# Tuning a minibinder against sigma-24

The surface this minibinder covered on bacterial RNA polymerase subunit sigma-24 was mostly helical, with a hydrophobic patch bordered by arginines and a few glutamates.

Target: MAISQGLPLENDGDAEVVAQVLAGDTAAYAILVGRYRAQFARFATRMLGNREDAEEALQDAFLRAYRSLAKCDDPARFGSWLFRILANRCRTAGARRGRREKTFIRDDVALLDASEEHPEDRSAWREEIQRALLMLEEDQREAFLLKHVEELGYDEMAELTGVGVSALKMRVKRACERLRALLQEVQR

Starting binder: METIQERARREVRELARDVLEARLGGDVDAALRDPEFADGLVDVMELARILIYALIDDDNDDDDYHRRVSELVRRVVRDGLEDAVDEYRRR

A model of the two together, with the target as the first chain:
């Protein structure tokens, strides 16, 4: 039975670890990495659809957070602060992928997609869900994941994204409608 | 026809079976402390949540609805773990 449940993007003790790192115990940063890596890798993979790009964005986010650690105004909220950095890196990575796809000819892109995106997997539902997520507009995908997977409130989402609550609610609604159409068609 | 709950329960059982057989001798608490198993379990929980929110047409966006979804996901995971333990103990 699940016993321990923290706040969605926070862990107890983060403020103490941040203070340790700022005081010169730089090895303590690995504690923060260990607390957030798995959750944030899942988010990045769902946003980007590619494990390698997700790991790159995540690694970059951890590096940027480390270099800017003194600028984290509320160390007790380190997780949310780091997540904002990661979300920005995912948006940048998505934009860069879009530009590359426009540059390459269509036949090369189709060949790459066919040969590398369907590894053997015990659970096809995971692949179905990921494919459906990638069919969403990026802003709808992000809002859906923030609301229903990361379990953020709309006020927190607005703070993270800079988007108004009414617009975020509409993005989540549209994402659900689109996912329903996509997943019912495939799920049989 | 397999429901979302049945599918998630099966995925948890299969994940737990591999860990229990390979290293942990049926010790569920030890399995939950294994980082790879714990991460896989959370991944299945998140996939189930995505499907529930996408496929269940509920206009209600209040805290009670979200609490019910979270409770359902946790229950399915618990049931899948228990399936794996029961299967292991029958060996």
């Amino acid at each position: 039975m699940a016993i321990s449940q923290g706040l969605p993007l926070e862990n107890d003790g983060d403020a103490e670890v941040v203070a340790q790192v700022l005081a010169g115990d730089t090895a303590a940063y690995a504690i923060l990495v260990g607390r957030y890596r798995a959750q944030f890798a899942r988010f990045a993979t769902r946003m980007l659809g590619n494990r390698e790009d997700a790991e790159e964005a995540l690694q970059d986010a951890f590096l940027r957070a480390y270099r800017s650690l003194a600028k984290c105004d509320d160390p007790a909220r380190f997780g949310s602060w780091l997540f904002r950095i990661l979300a920005n890196r995912c948006r940048t990575a998505g934009a860069r992928r879009g530009r590359r796809e426009k540059t390459f000819i269509r036949d090369d892109v189709a060949l790459l997609d066919a040969s590398e995106e369907h590894p053997e997997d015990r659970s096809a539902w995971r692949e179905e869900i990921q494919r459906a997520l990638l069919m969403l507009e990026e802003d709808q995908r992000e809002a859906f994941l923030l609301k229903h997977v990361e379990e953020l409130g709309y006020d927190e989402m607005a703070e993270l994204t800079g988007v108004g609550v009414s617009a975020l609610k509409m993005r989540v609604k549209r994402a659900c409608e689109r996912l329903r159409a996509l997943l019912q068609e495939v799920q049989r | 026809m397999e429901t979302i709950q049945e599918r998630a329960r099966r995925e948890v059982r299969e994940l737990a079976r591999d860990v229990l057989e390979a290293r942990l001798g049926g010790d569920v608490d030890a399995a939950l402390r294994d980082p790879e198993f714990a991460d896989g379990l959370v991944d299945v929980m998140e996939l189930a949540r995505i499907l529930i929110y996408a496929l269940i047409d509920d206009d209600n966006d209040d805290d009670d609805y979200h609490r019910r979804v979270s409770e359902l996901v946790r229950r399915v995971v618990r049931d899948g773990l228990e399936d794996a333990v029961d299967e292991y103990r029958r060996r």

The 91-residue binder laid its third helix across target W125, I129, F144 and V149, between target R42, R46 and R126 at one end and R180 at the other. All structures and outcomes here were computed, with nothing measured by experiment. Each mutant was compared with the baseline, the best design up to that point.

## 1. D39Y and A54D

Together, D39Y and A54D made for a far worse predicted binder. Binder D39 had formed a salt bridge with target R42, while A54 had nestled against target L179 and hydrogen-bonded to R180 through its backbone. The mutant had no reliable pose, though a charge forced against leucine is a plausible problem.

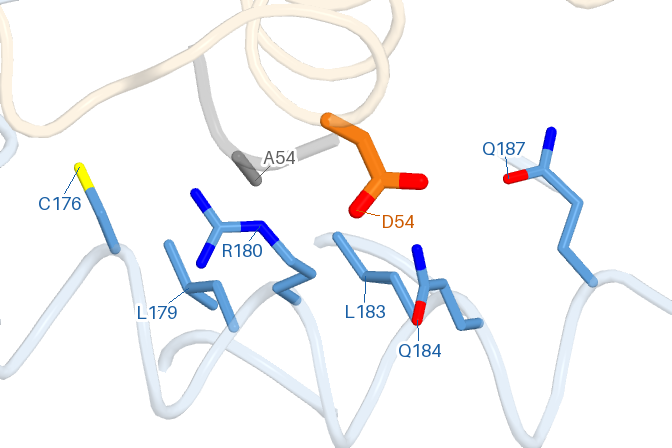
A54D near target L179, R180 and L183, overlaid on the baseline pose, with the old side chain gray, the new one orange and target residues blue. In every panel, a dashed line is a polar contact in that particular model; the text follows the consensus of the predictions, so the two can differ.

## 2. D18E and A54G

With D18E and A54G, predicted binding was on par with the baseline. Binder E18 only grazed target R122, where D18 had made a salt bridge. G54 gave up the L179 contact but still hydrogen-bonded to target R180, backbone to backbone, so a smaller residue seemed acceptable.

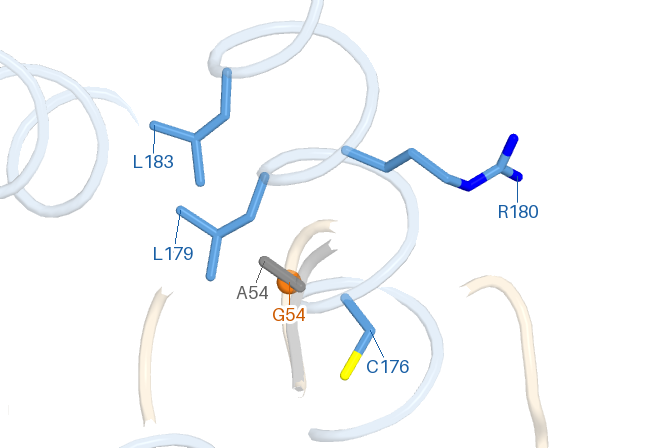
A54G beside target L179 and R180.

## 3. A54E and L55R

A54E with L55R brought a large decrease in predicted binding, and no trustworthy pose emerged. Binder L55 had only skimmed target R180, L183 and their neighbors. Glutamate may have crowded the site by target L179, or the new arginine may have repelled R180.

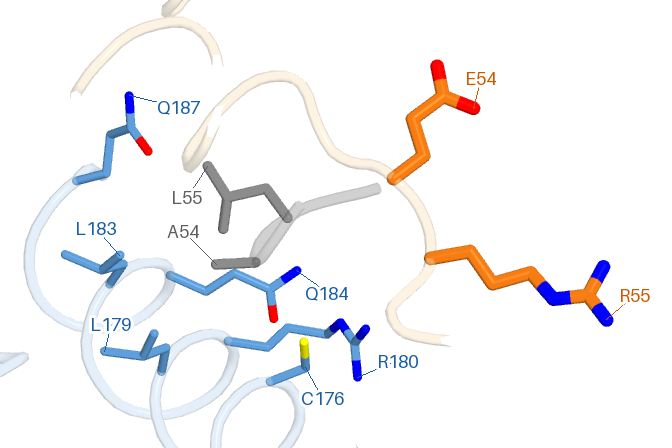
A54E and L55R near target L179, R180 and L183, overlaid on the baseline pose.

## 4. D43N and R49Y

D43N with R49Y appeared detrimental to modelled binding. Binder D43 had paired with target R46 and R126, and binder R49 with target E151. The neutral replacements managed only hydrogen bonds to R46 and E151, so lost charge pairing was a likely cause.

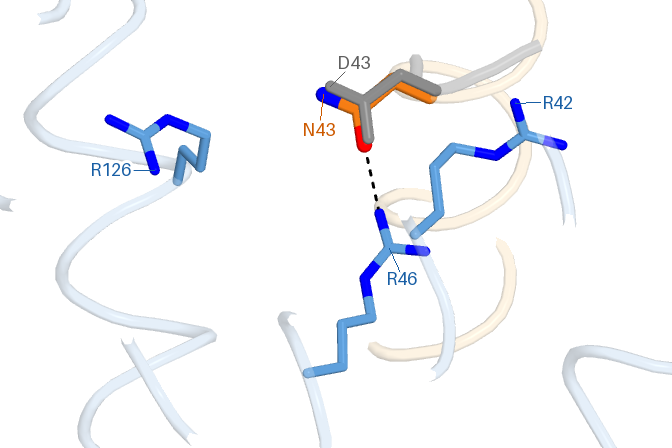
D43N among target R42, R46 and R126.

## 5. D39E and A54D

D39E and A54D yielded a much poorer predicted binder, with no dependable pose. Glutamate preserved the charge that had paired with target R42, which pointed suspicion at binder position 54. Every mutant with an acid there had fared badly, although each carried a second swap.

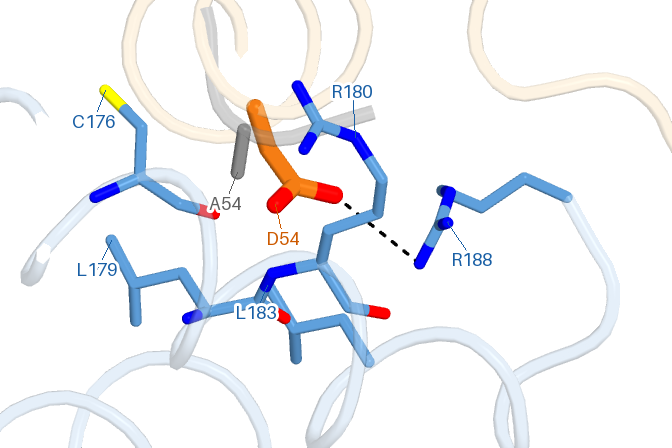
A54D near target L179, R180 and L183.

## 6. V42T and I56R

For V42T with I56R, predicted binding was stronger than the baseline's. Binder T42 rested against target R42, as valine had. In the loop after helix 3, binder R56 made a backbone hydrogen bond to target R180, which isoleucine had hardly reached. That bond needs no arginine side chain, so any benefit may have come through loop shape. Both swaps were carried forward.

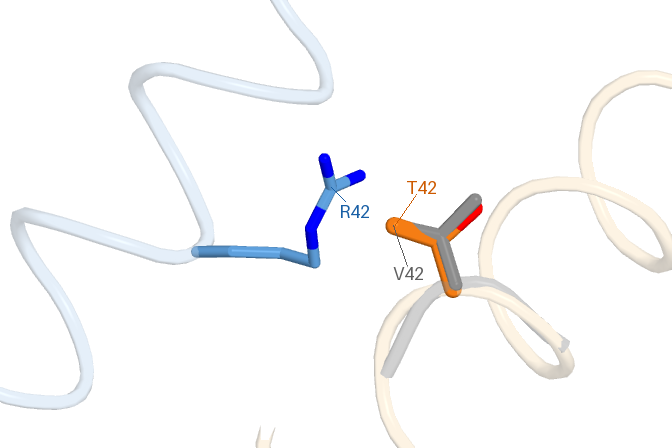
V42T against target R42.

## 7. R49Y and D61Q

R49Y and D61Q lowered predicted binding. Binder R49 had held a salt bridge to target E151 and a hydrogen bond to the H148 backbone, whereas tyrosine merely brushed both. Binder position 61 was peripheral before and after, making R49Y, now in its second weaker mutant, the likelier cause.

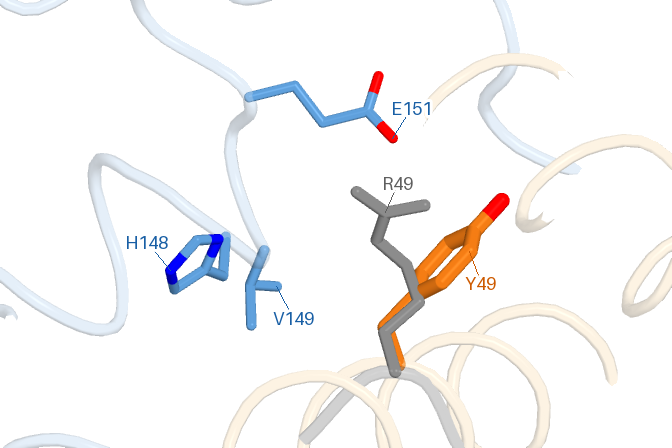
R49Y near target H148, V149 and E151.

## 8. A48L and D57F

A48L with D57F appeared inconsequential for computed binding. Binder position 48 stayed at the fringe of target W125. Binder F57 traded aspartate's salt bridge with target R180 for packing against K173 and C176, perhaps an even exchange.

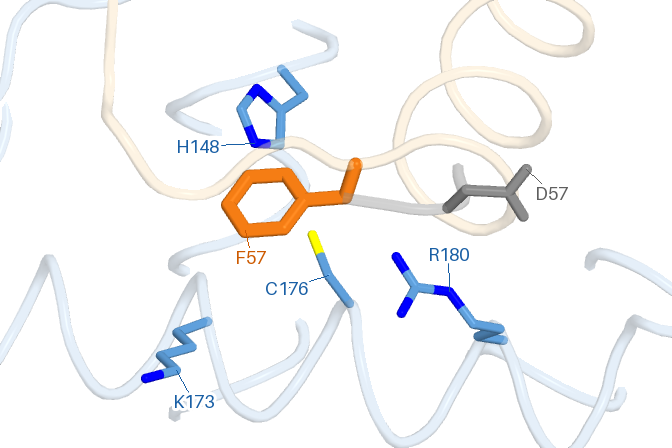
D57F near target K173, C176 and R180, with the old binder overlaid on the new pose.

## 9. L51E and D63P

L51E and D63P left the binder essentially unchanged in predicted strength. Binder L51 had lain against target W125, I129 and L183, while glutamate hydrogen-bonded to W125 and Q187. Those polar partners may explain why a charge was tolerated. Binder position 63 made no lasting contact either way.

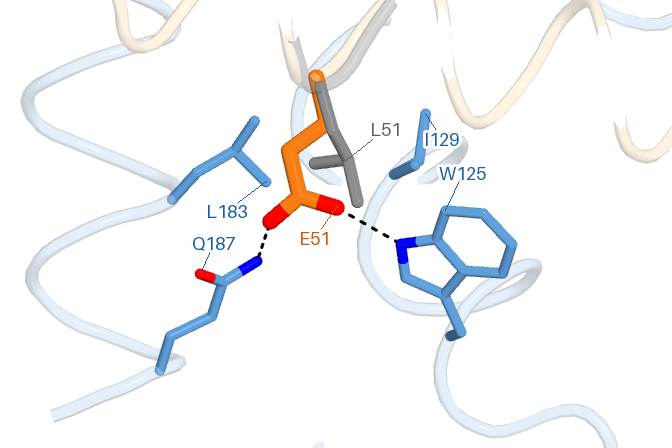
L51E among target W125, I129, L183 and Q187.

## 10. D43E and L51N

Modelled binding with D43E and L51N matched the baseline. Binder E43 kept the salt bridge to target R126 and exchanged R46 for R122, still an acid among arginines. Binder N51 hydrogen-bonded to target W125 and Q187 while retaining leucine's contact with I129.

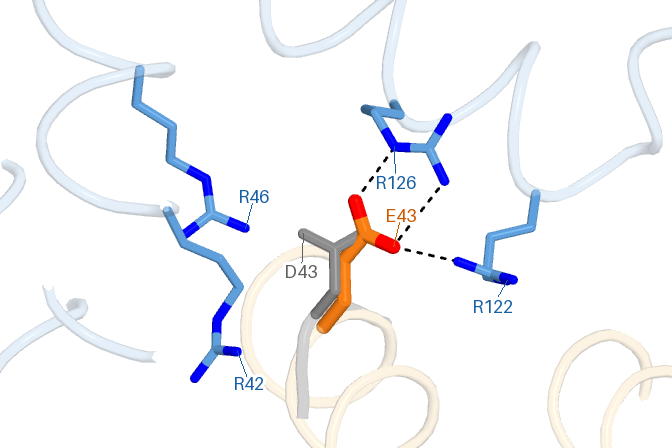
D43E among target R42, R46, R122 and R126.

## 11. R56F and Y65L

Predicted binding fell with R56F and Y65L. Binder F56 kept the backbone bond to target R180, and neither residue at binder position 65 made lasting contact, so local contacts did not explain the drop. Elsewhere, binder R49 lost its hydrogen bond to target H148, hinting at an indirect effect.

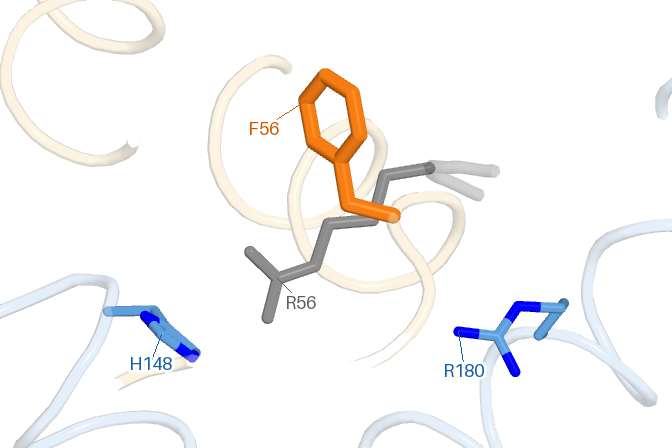
R56F near target H148 and R180.

## 12. A30E and E87R

A30E with E87R appeared beneficial to predicted binding. Neither position, in binder helices 2 and 4, touched the target consistently before or after, but the pose shifted. Binder R9 gained a salt bridge to target E151, R49 a hydrogen bond to the target V149 backbone, and A54 a backbone bond to target R180. Binder R7, E11 and L47 left target W125. The contacts did not reveal why the pose moved. Both swaps joined the baseline.

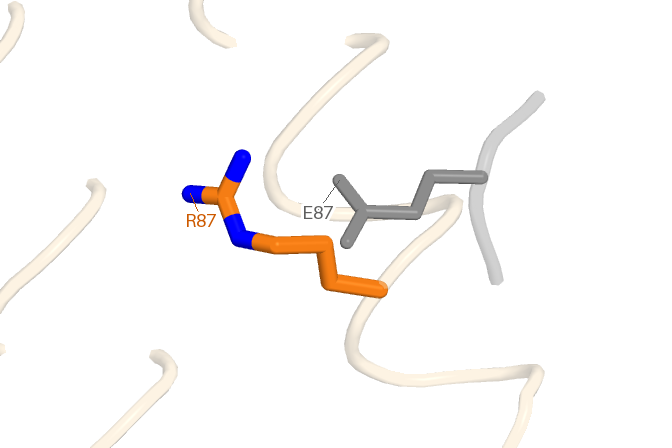
E87R, with the old binder overlaid on the new pose and no target residue close enough to draw.

## 13. L41F and D83E

L41F and D83E produced a binder of about the same predicted strength. Binder F41 leaned on target I3 just as leucine had. At binder position 83, the longer acid moved its salt bridge from target R122 to R126.

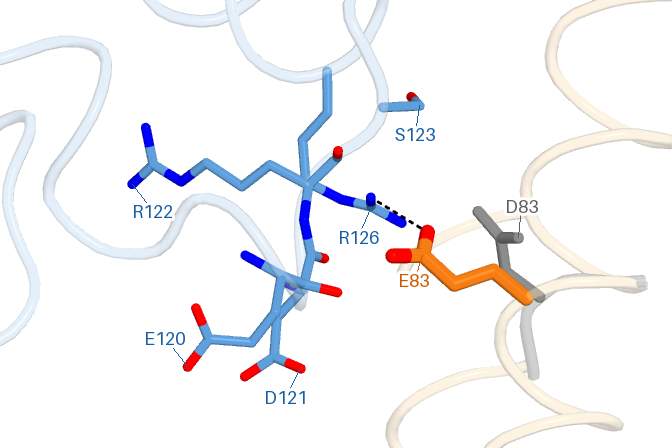
D83E near target R122 and R126.

## 14. E82K and D83K

With E82K and D83K, computed binding stayed level with the baseline. Both binder acids had formed salt bridges with target R122, and the lysines made at most glancing contact. Even charge reversal was tolerated, suggesting these pairs contributed little.

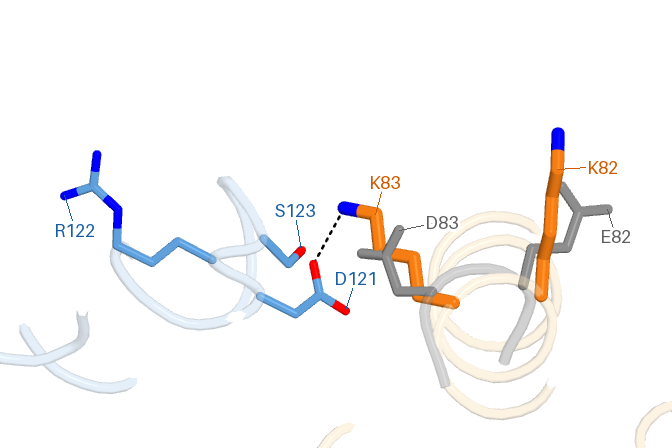
E82K and D83K near target D121, R122 and S123.

## 15. V12A and T42V

V12A with T42V registered no real change in predicted binding. Binder position 12 had no persistent contact, and the restored valine sat against target R42 like threonine. This hinted that I56R mattered more in mutant 6, though the pose had since changed.

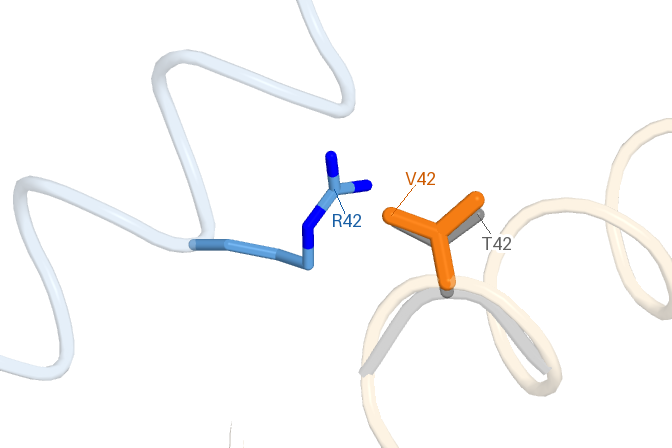
T42V against target R42.

## 16. T42V and V44T

T42V and V44T appeared to matter little for modelled binding. Binder position 42 again stayed against target R42, and position 44 just grazed target R126 with either residue. Neither site seemed to distinguish between these similarly shaped side chains.

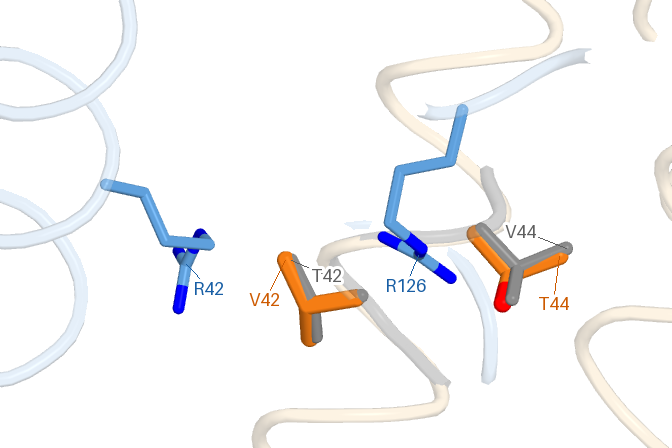
T42V and V44T near target R42 and R126.

## 17. L47Y and D83T

L47Y and D83T made for a comparable predicted binder. Binder Y47 kept leucine's packing against target R126 and I129, reached R46 and hydrogen-bonded to Q130. Binder T83 lost the salt bridge to target R122. More contacts at position 47 brought no net gain in this pairing.

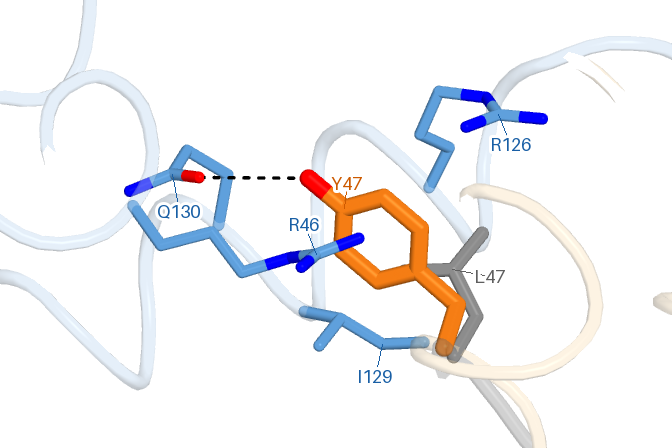
L47Y among target R46, R126, I129 and Q130.

## The best design

Mutant 12 was the best overall, carrying A30E, V42T, I56R and E87R. Its predicted binding was far better than the starting design's, and its interface was modelled with confidence.

Final binder: METIQERARREVRELARDVLEARLGGDVDEALRDPEFADGLTDVMELARILIYALRDDDNDDDDYHRRVSELVRRVVRDGLEDAVDRYRRR

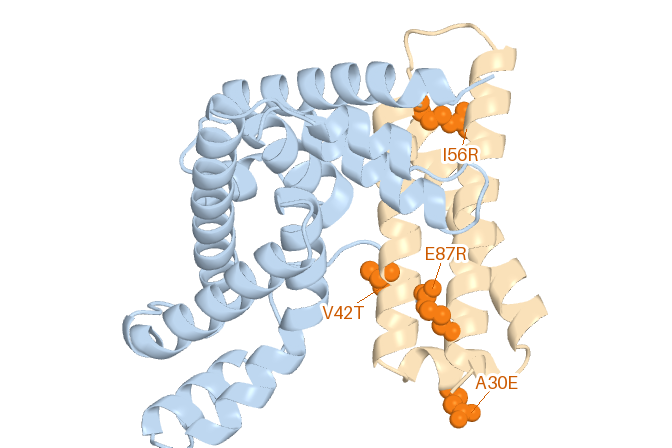
The final complex, with the target pale blue, the binder pale orange and side chains that differ from the start as orange spheres.

## What this target wants

The predictions favor a hydrophobic core on binder helix 3, with L47, I50 and Y53 covering target I129, F144, H148 and V149. Position 47 also accepted tyrosine, and 51 accepted polar residues that could hydrogen-bond. Positions 50 and 53 were never varied.

Around that core, they favor complementary charges: binder acids at 43 and the untested 46 facing target R42, R46 and R126, and arginine at 49 facing target E151. Binder position 54, beside target L179, appears to need alanine or glycine. Arginine at 56 is worth keeping, as is the A30E and E87R pair, although their roles remained unclear. The binder's acids at 82 and 83 looked dispensable.

Since every swap came paired with another, the warnings are inferences. The predictions argue against tyrosine at binder position 49 and, most strongly, against an acid at 54.